Target, a NUDIX domain-containing protein from Halobacterium: MDDYALVLNVDAAVVRGDDYLVVKRSSEEEHAAGTLSFPGRKVDSDALGDAIRETARREDHDEVGVETGVVEYVTGSPFTANESTECLNVVVHCEYESGEPEVREPEEVADVFWLGYDELADHKDVPEQVREYADAVEASR

Starting nanobody, numbered sequentially along the chain: QVQLQESGGGLVQAGGSLRLSCAVSGITVSILIMYWYRQAPGKQRELVAIILPDDITLYADSAKGRFTISRDNTKNTVYLQMDNLKPEDTAVYYCNADGSIGDYWGQGTQVTVSS

The predicted pose of the binder on its target:
């Protein structure tokens, strides 16, 4: 157990007009299985410059197959995972540019689709924290 | 043009302290994600610390509890306070700004920690 480990994660809120790109977490995920969230990825330890923004762009491409342009910081959220792992989640707003969303990492993602903000706010499978992230992104736009 | 200038490095005995500065010009530091990286000889460059625009911070395990990143918006400068230094902290330290083009780095400042 590593009490000093911090995990930096980036959640990419990809926006196309009024729609947010959401992923459904695989039933094989240890945490949050079956819930809806934004595409997200841990920042690599060897990232060079613009680590958060480049991680978001790579995740958008590698996980769900979309290309994005402008990436803007929205908020940061510390939390503890697995009862001992300290994490920092950074939420960024990514402007959709191209690509048809598809599942590229089926071990982590069961489905991907566009969801309007109003639908996201009322969706039973959207955790409160993800709803708060979506609210923060909507307010920044 | 965005420019970053590191300073404050030097030779220090183990257990000592140094404060690094990163002076930023061409953009207001208060709206940036700012990073400190370091590179020891023969090693890959590694992330040391991050500070977000709302002052949330993250540290590498090797730095946690000993290093403190901070920002002074009136001087447009980011700091890395390094306490209880160890020989393994010997490296060139670099700052980096959110939104920089790929290899946009200052020249770095050398930190050497002697036993």
């Amino acid at each position: 157990m590593d009490d000093y480990a911090l995990v930096l994660n980036v959640d990419a809120a990809v926006v196309r007009g009024d729609d947010y790109l959401v992923v459904k977490r695989s039933s094989e995920e240890e945490h949050a299985a079956g819930t809806l969230s934004f595409p997200g990825r841990k920042v690599d330890s060897d990232a060079l410059g613009d680590a958060i923004r480049e991680t978001a762009r790579r995740e958008d491409h590698d996980e769900v197959g979309v290309e994005t342009g402008v990436v803007e910081y929205v908020t940061g959220s510390p939390f503890t995972a697995n009862e001992s792992t300290e994490c920092l989640n950074v939420v960024v707003h990514c402007e959709y540019e191209s690509g048809e969303p598809e599942v590229r990492e089926p071990e982590e993602v069961a489905d991907v689709f566009w969801l309007g903000y109003d639908e996201l706010a009322d969706h039973k499978d959207v955790p409160e924290q993800v709803r708060e992230y979506a609210d923060a992104v909507e307010a920044s736009r | 043009q965005v420019q970053l200038q590191e300073s404050g490095g030097g030779l220090v005995q183990a257990g000592g302290s140094l404060r690094l500065s990163c002076a930023v010009s061409g953009i207001t530091v208060s709206i940036l994600i700012m990073y400190w990286y370091r590179q020891a000889p023969g090693k890959q460059r590694e992330l040391v610390a991050i500070i977000l625009p709302d002052d949330i911070t993250l540290y590498a395990d090797s730095a946690k509890g000993r290093f403190t990143i901070s920002r002074d918006n009136t001087k447009n400068t980011v700091y890395l306070q390094m306490d209880n230094l160890k020989p393994e902290d010997t490296a060139v330290y670099y700052c980096n700004a959110d939104g920089s083009i790929g290899d946009y780095w200052g020249q770095g400042t050398q930190v050497t920690v002697s036993s």

All structures and outcomes here are a model's predictions, not laboratory measurements.

## Mutant 1: L58R

The starting nanobody is our first template, the design to beat. L58R replaces a CDR2 leucine resting on target L6 and L88. Predicted affinity drops sharply, and the model cannot place the mutant reliably. A charged side chain probably suits this hydrophobic patch poorly.

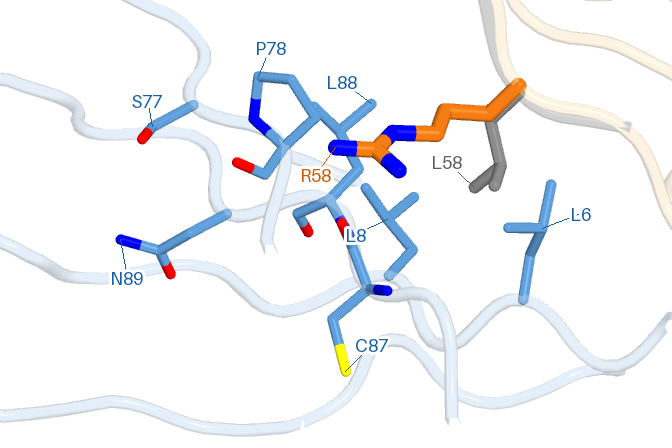
L58R laid onto the earlier pose near target L6, L8 and L88, with the old side chain gray, the new one orange and target residues blue. Throughout, dashed lines are the polar contacts of just the one model drawn; only those that persist from model to model count as bonds in the text.

## Mutant 2: Y35L and L52G

Binder Y35, in CDR1, touches target A51 and hydrogen-bonds to the backbone of target I52. Binder L52, in CDR2, lies against target Y73, L88 and V90. Were the binder to take on Y35L and L52G, the expected result would be a large loss of binding. No dependable pose emerges. Losing either the hydroxyl or the hydrophobic bulk could be responsible.

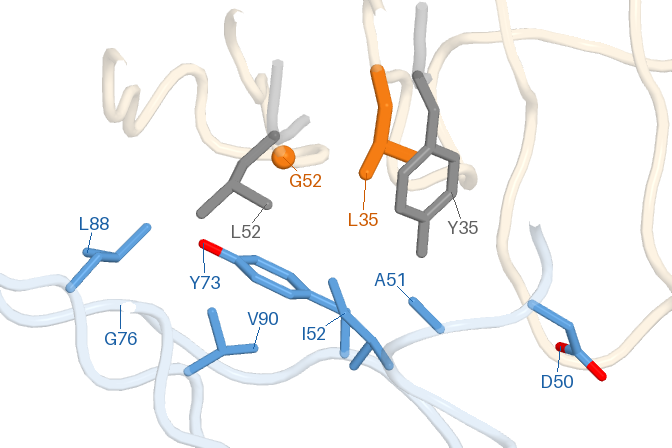
Y35L and L52G near target A51, I52, Y73, L88 and V90.

## Mutant 3: S100P

S100P changes a CDR3 serine with no consistent target contact. The mutant's affinity is estimated to be higher than the template's, so S100P is carried forward. Binder P100 forms a hydrogen bond with target V71, backbone to backbone, and the backbone of binder I101 bonds to target R53. Proline restricts backbone motion and may hold the loop in a useful shape.

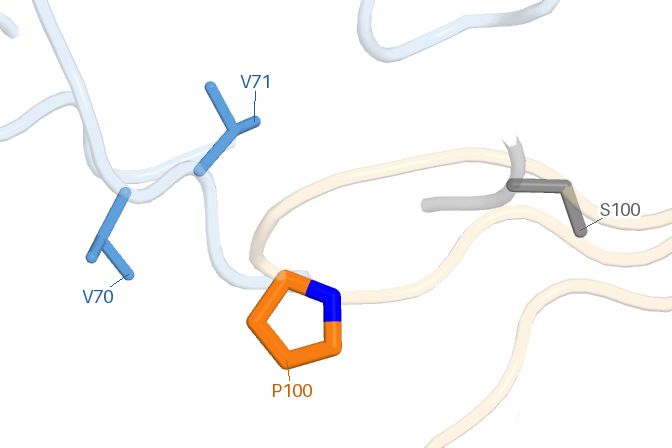
S100P near target V70 and V71, with the old binder laid onto the new pose.

## Mutant 4: L58W

Binder L58 now contacts target E86 and L88. For L58W, predicted binding is lower. The tryptophan reaches target V7 and C87 too and bonds to the E86 backbone, but binder Y35 and P100 lose their hydrogen bonds, and binder L52 leaves target V90. The large ring seems to gain local contacts at the expense of the wider fit.

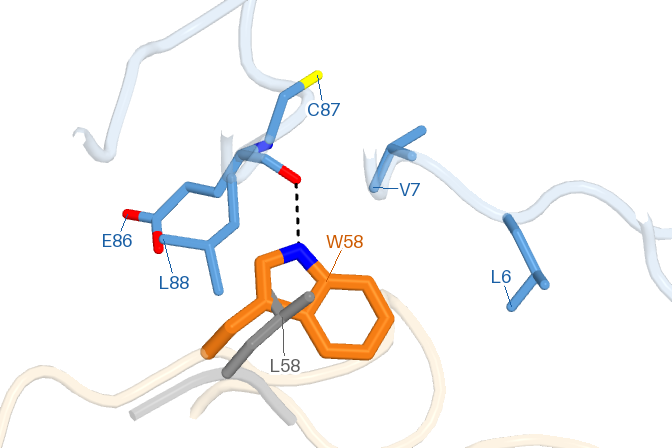
L58W beside target V7, E86, C87 and L88.

## Mutant 5: D98E and G99L

In CDR3, D98 lies against target R53 and bonds to the backbone of target I52 and R53, while G99 grazes target R53 and V71. With D98E and G99L, modelled binding improves, and both join the template. Binder E98 bonds to the backbone of target A51, I52 and R53, despite the like charge of target D50 nearby. Binder L99 settles against target R53, V71 and Y73.

Acidic side chains often cap exposed backbone NH groups at the start of a helix, as E98 may do here. The leucine adds hydrophobic surface, though, so neither mutation earns sole credit.

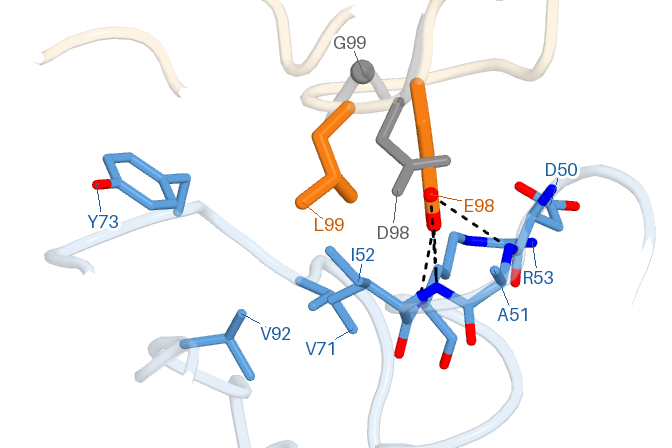
D98E and G99L among target D50, A51, I52, R53, V71 and Y73.

## Mutant 6: N96L

N96L replaces a CDR3 asparagine that only brushes target G49. This mutation is predicted to make the binder far inferior to the template. The leucine sits against G49 and binder E98 gains a salt bridge to target R53, but binder L99 loses its hold on target R53, V71 and Y73. The asparagine may help position the loop.

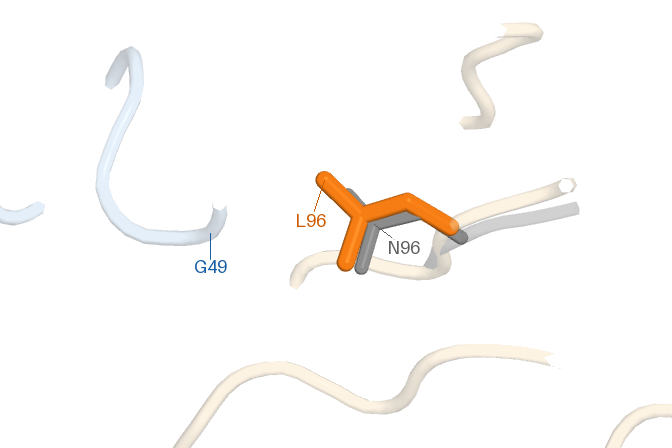
N96L beside target G49.

## Mutant 7: P53I and I101W

Binder P53, in CDR2, rests on target Y73, and binder I101, in CDR3, lightly touches target R53. Predicted affinity for the P53I and I101W mutant falls steeply. The model finds no trustworthy pose, leaving no contacts to show whether the lost proline or the added bulk matters more.

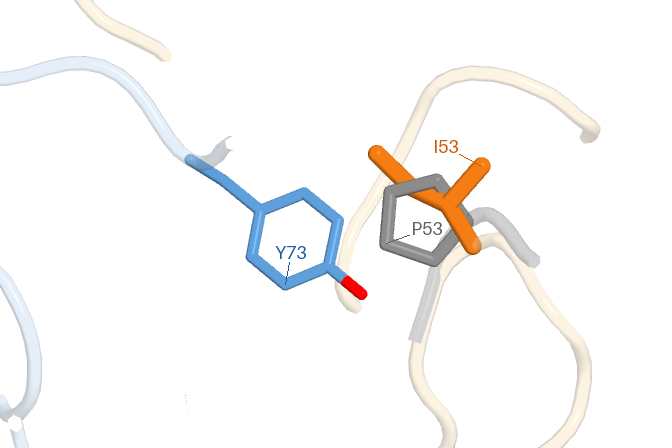
P53I beside target Y73.

## Mutant 8: L58V and L99W

Binder L58 contacts target L6, E86, C87 and L88, while binder L99 contacts target R53, V71 and Y73. Making L58V and L99W together brings a large predicted loss of binding. The valine keeps only L6 and L88. The tryptophan gives up R53 and spreads across target I52, V71, E72, Y73 and V92. The valine may be too short, the tryptophan too large, or both.

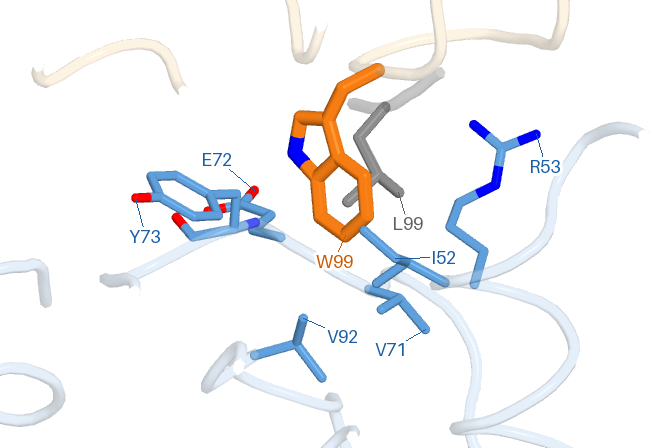
L99W among target I52, R53, V71, E72, Y73 and V92.

## Mutant 9: D55G

D55G removes a CDR2 side chain with no lasting target contact. Affinity is estimated to be close to the template's, and the template is kept. Glycine makes no regular contact either, so this position probably contributes little.

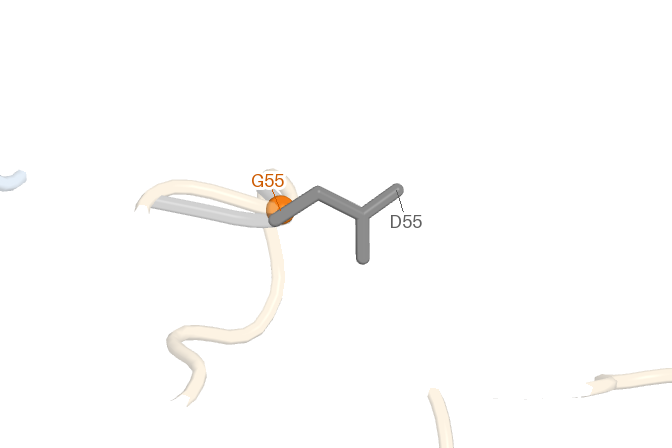
D55G, with no target residue close enough to draw.

## Mutant 10: Y35D

Binder Y35 now only skims target A51 and I52. For Y35D, computed binding is lower. The aspartate has no stable contact with the target, although binder Y37 gains a hydrogen bond to the backbone of target G49. Even a lightly touching ring may fill space that a short, charged side chain cannot.

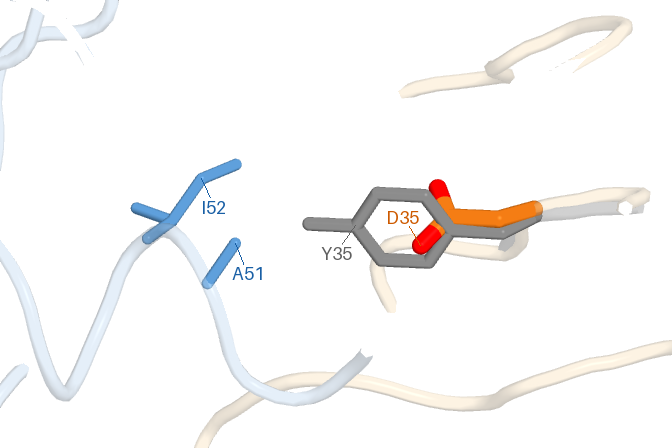
Y35D near target A51 and I52.

## Mutant 11: Y59K

Binder Y59, in CDR2, makes glancing contact with target L6. With Y59K, predicted binding holds, and the template is unchanged. Lysine touches L6 just as lightly, while the backbone of binder P100 gains a bond to target R53. The aromatic ring appears dispensable.

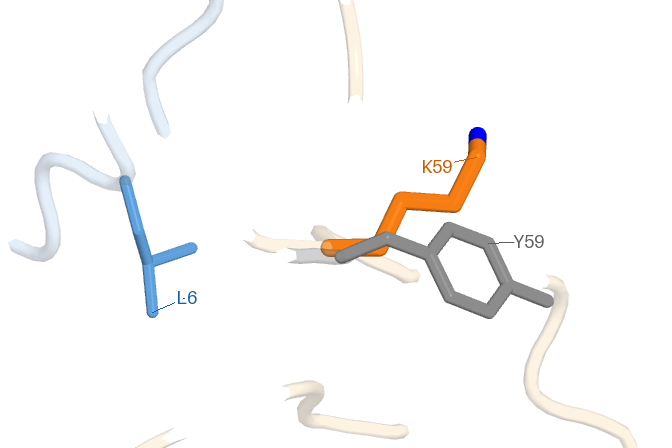
Y59K near target L6.

## Mutant 12: Y59V

Y59V alters the same tyrosine at the edge of target L6. The mutant is predicted to be superior to the template and takes its place. Valine still only grazes L6. Elsewhere, binder Y37 bonds to the backbone of target G49, and binder L99 leaves target Y73. These contacts do not readily explain the gain.

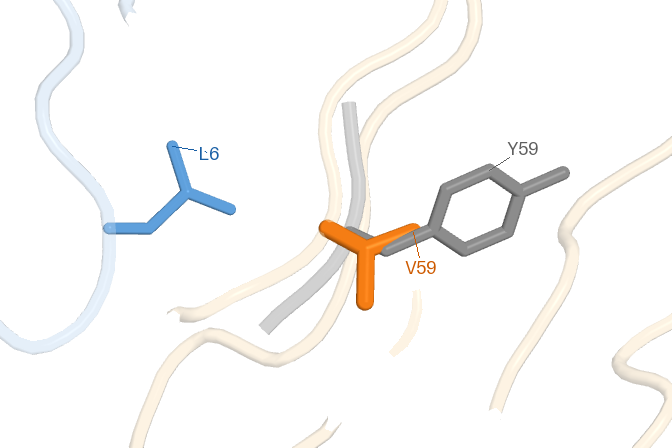
Y59V near target L6.

## Mutant 13: E98A

Binder E98 lies against target D50 and I52 and bonds to the backbone of target A51, I52 and R53. Predicted affinity for E98A goes down substantially. Alanine touches D50 and keeps only a bond from its own backbone to R53, while binder L99 loses target I52 and R53. New bonds from binder Y35 to the helix do not compensate. The carboxylate's hydrogen bonds likely outweigh any repulsion from D50.

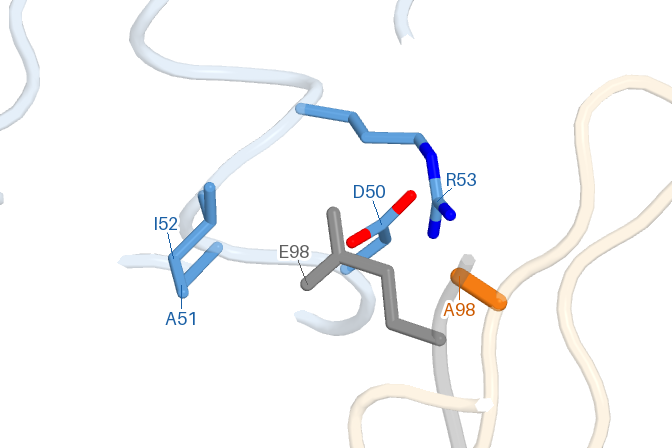
E98A beside target D50, A51, I52 and R53.

## Mutant 14: I56R

Binder I56, in CDR2, covers target G76 and P78. Were the binder to take on I56R, it would be expected to bind much more weakly. Arginine keeps both contacts and adds a bond to the G76 backbone, yet binder L99 loses target I52 and R53, and binder I101 loses its bond to R53. The long, charged side chain may shift the binder enough to loosen CDR3.

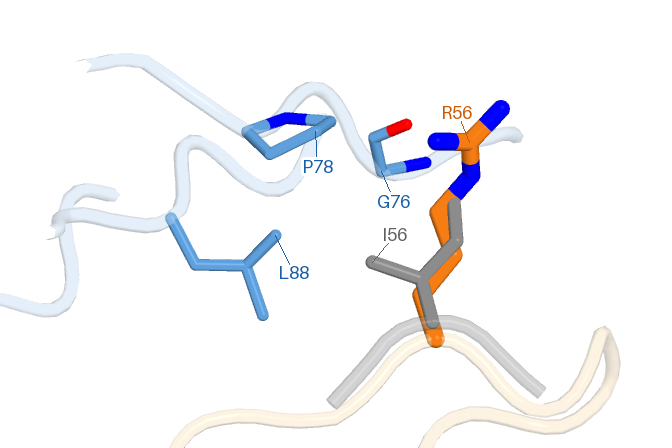
I56R near target G76, P78 and L88.

## Mutant 15: I33T

Binder I33, in CDR1, nestles against target I52 and Y73. The I33T mutant's affinity is estimated to be far below the template's, and its pose is uncertain. Threonine is branched like isoleucine but smaller and polar, so this spot probably needs hydrophobic bulk.

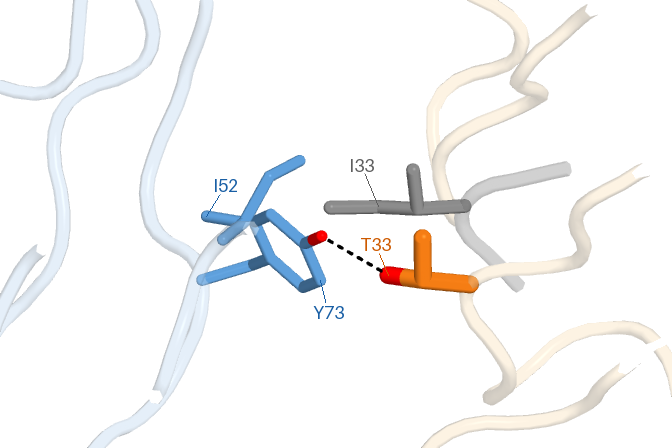
I33T near target I52 and Y73.

## Mutant 16: V59Y and P100S

V59Y and P100S restore two starting residues where the template lightly touches target L6 and R53, respectively. Predicted binding is much lower. The pose shifts, the tyrosine has no consistent contact, and the serine drifts toward target S45 and D46. Binder Y37, L58 and L99 also lose contacts. This agrees with the earlier predicted gains from valine and proline, without separating their roles.

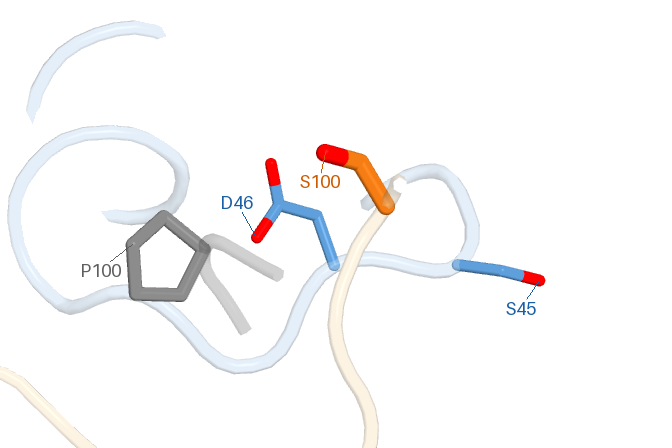
P100S near target S45 and D46, with the old binder laid onto the new pose.

## What this target wants

The best design carries Y59V, D98E, G99L and S100P. It has a confidently modelled interface and is predicted to bind far better than the starting nanobody.

Its sequence: QVQLQESGGGLVQAGGSLRLSCAVSGITVSILIMYWYRQAPGKQRELVAIILPDDITLVADSAKGRFTISRDNTKNTVYLQMDNLKPEDTAVYYCNAELPIGDYWGQGTQVTVSS

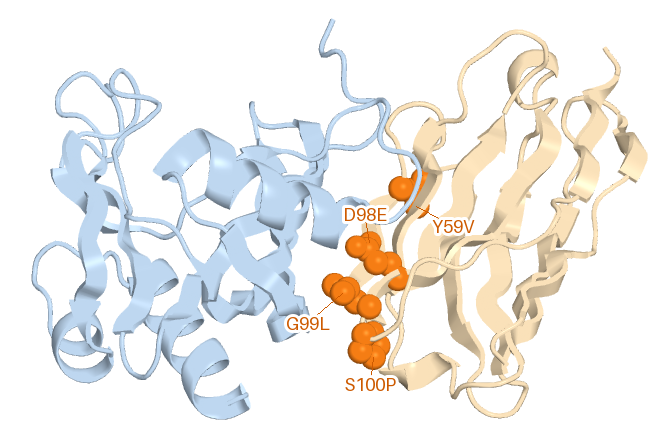
The final complex, with the target pale blue, the binder pale orange and side chains that differ from the start as orange spheres.

The predictions favor medium-sized hydrophobic side chains over the target's exposed strands and adjoining helix. Binder I33 meets target I52 and Y73, binder I56 covers target G76 and P78, and binder L58 lies on target L6 and L88. Binder L52 and P53 also contact Y73, though each was mutated only as part of a pair. Binder Y35 is best left as tyrosine beside target A51.

In CDR3, they favor glutamate at 98 to bond with the backbone of target A51 to R53, paired with leucine at 99 against target I52, R53 and V71. Asparagine at 96 and proline at 100 probably shape that loop. In CDR2, valine is preferred at 59 for unclear reasons, and 55 tolerates glycine.

The predictions disfavor arginine at 56 or 58, tryptophan at 58, small polar residues at 33 or 35, leucine at 96 and alanine at 98. An extra local contact appears to be worth little if it costs CDR3 its grip on the target.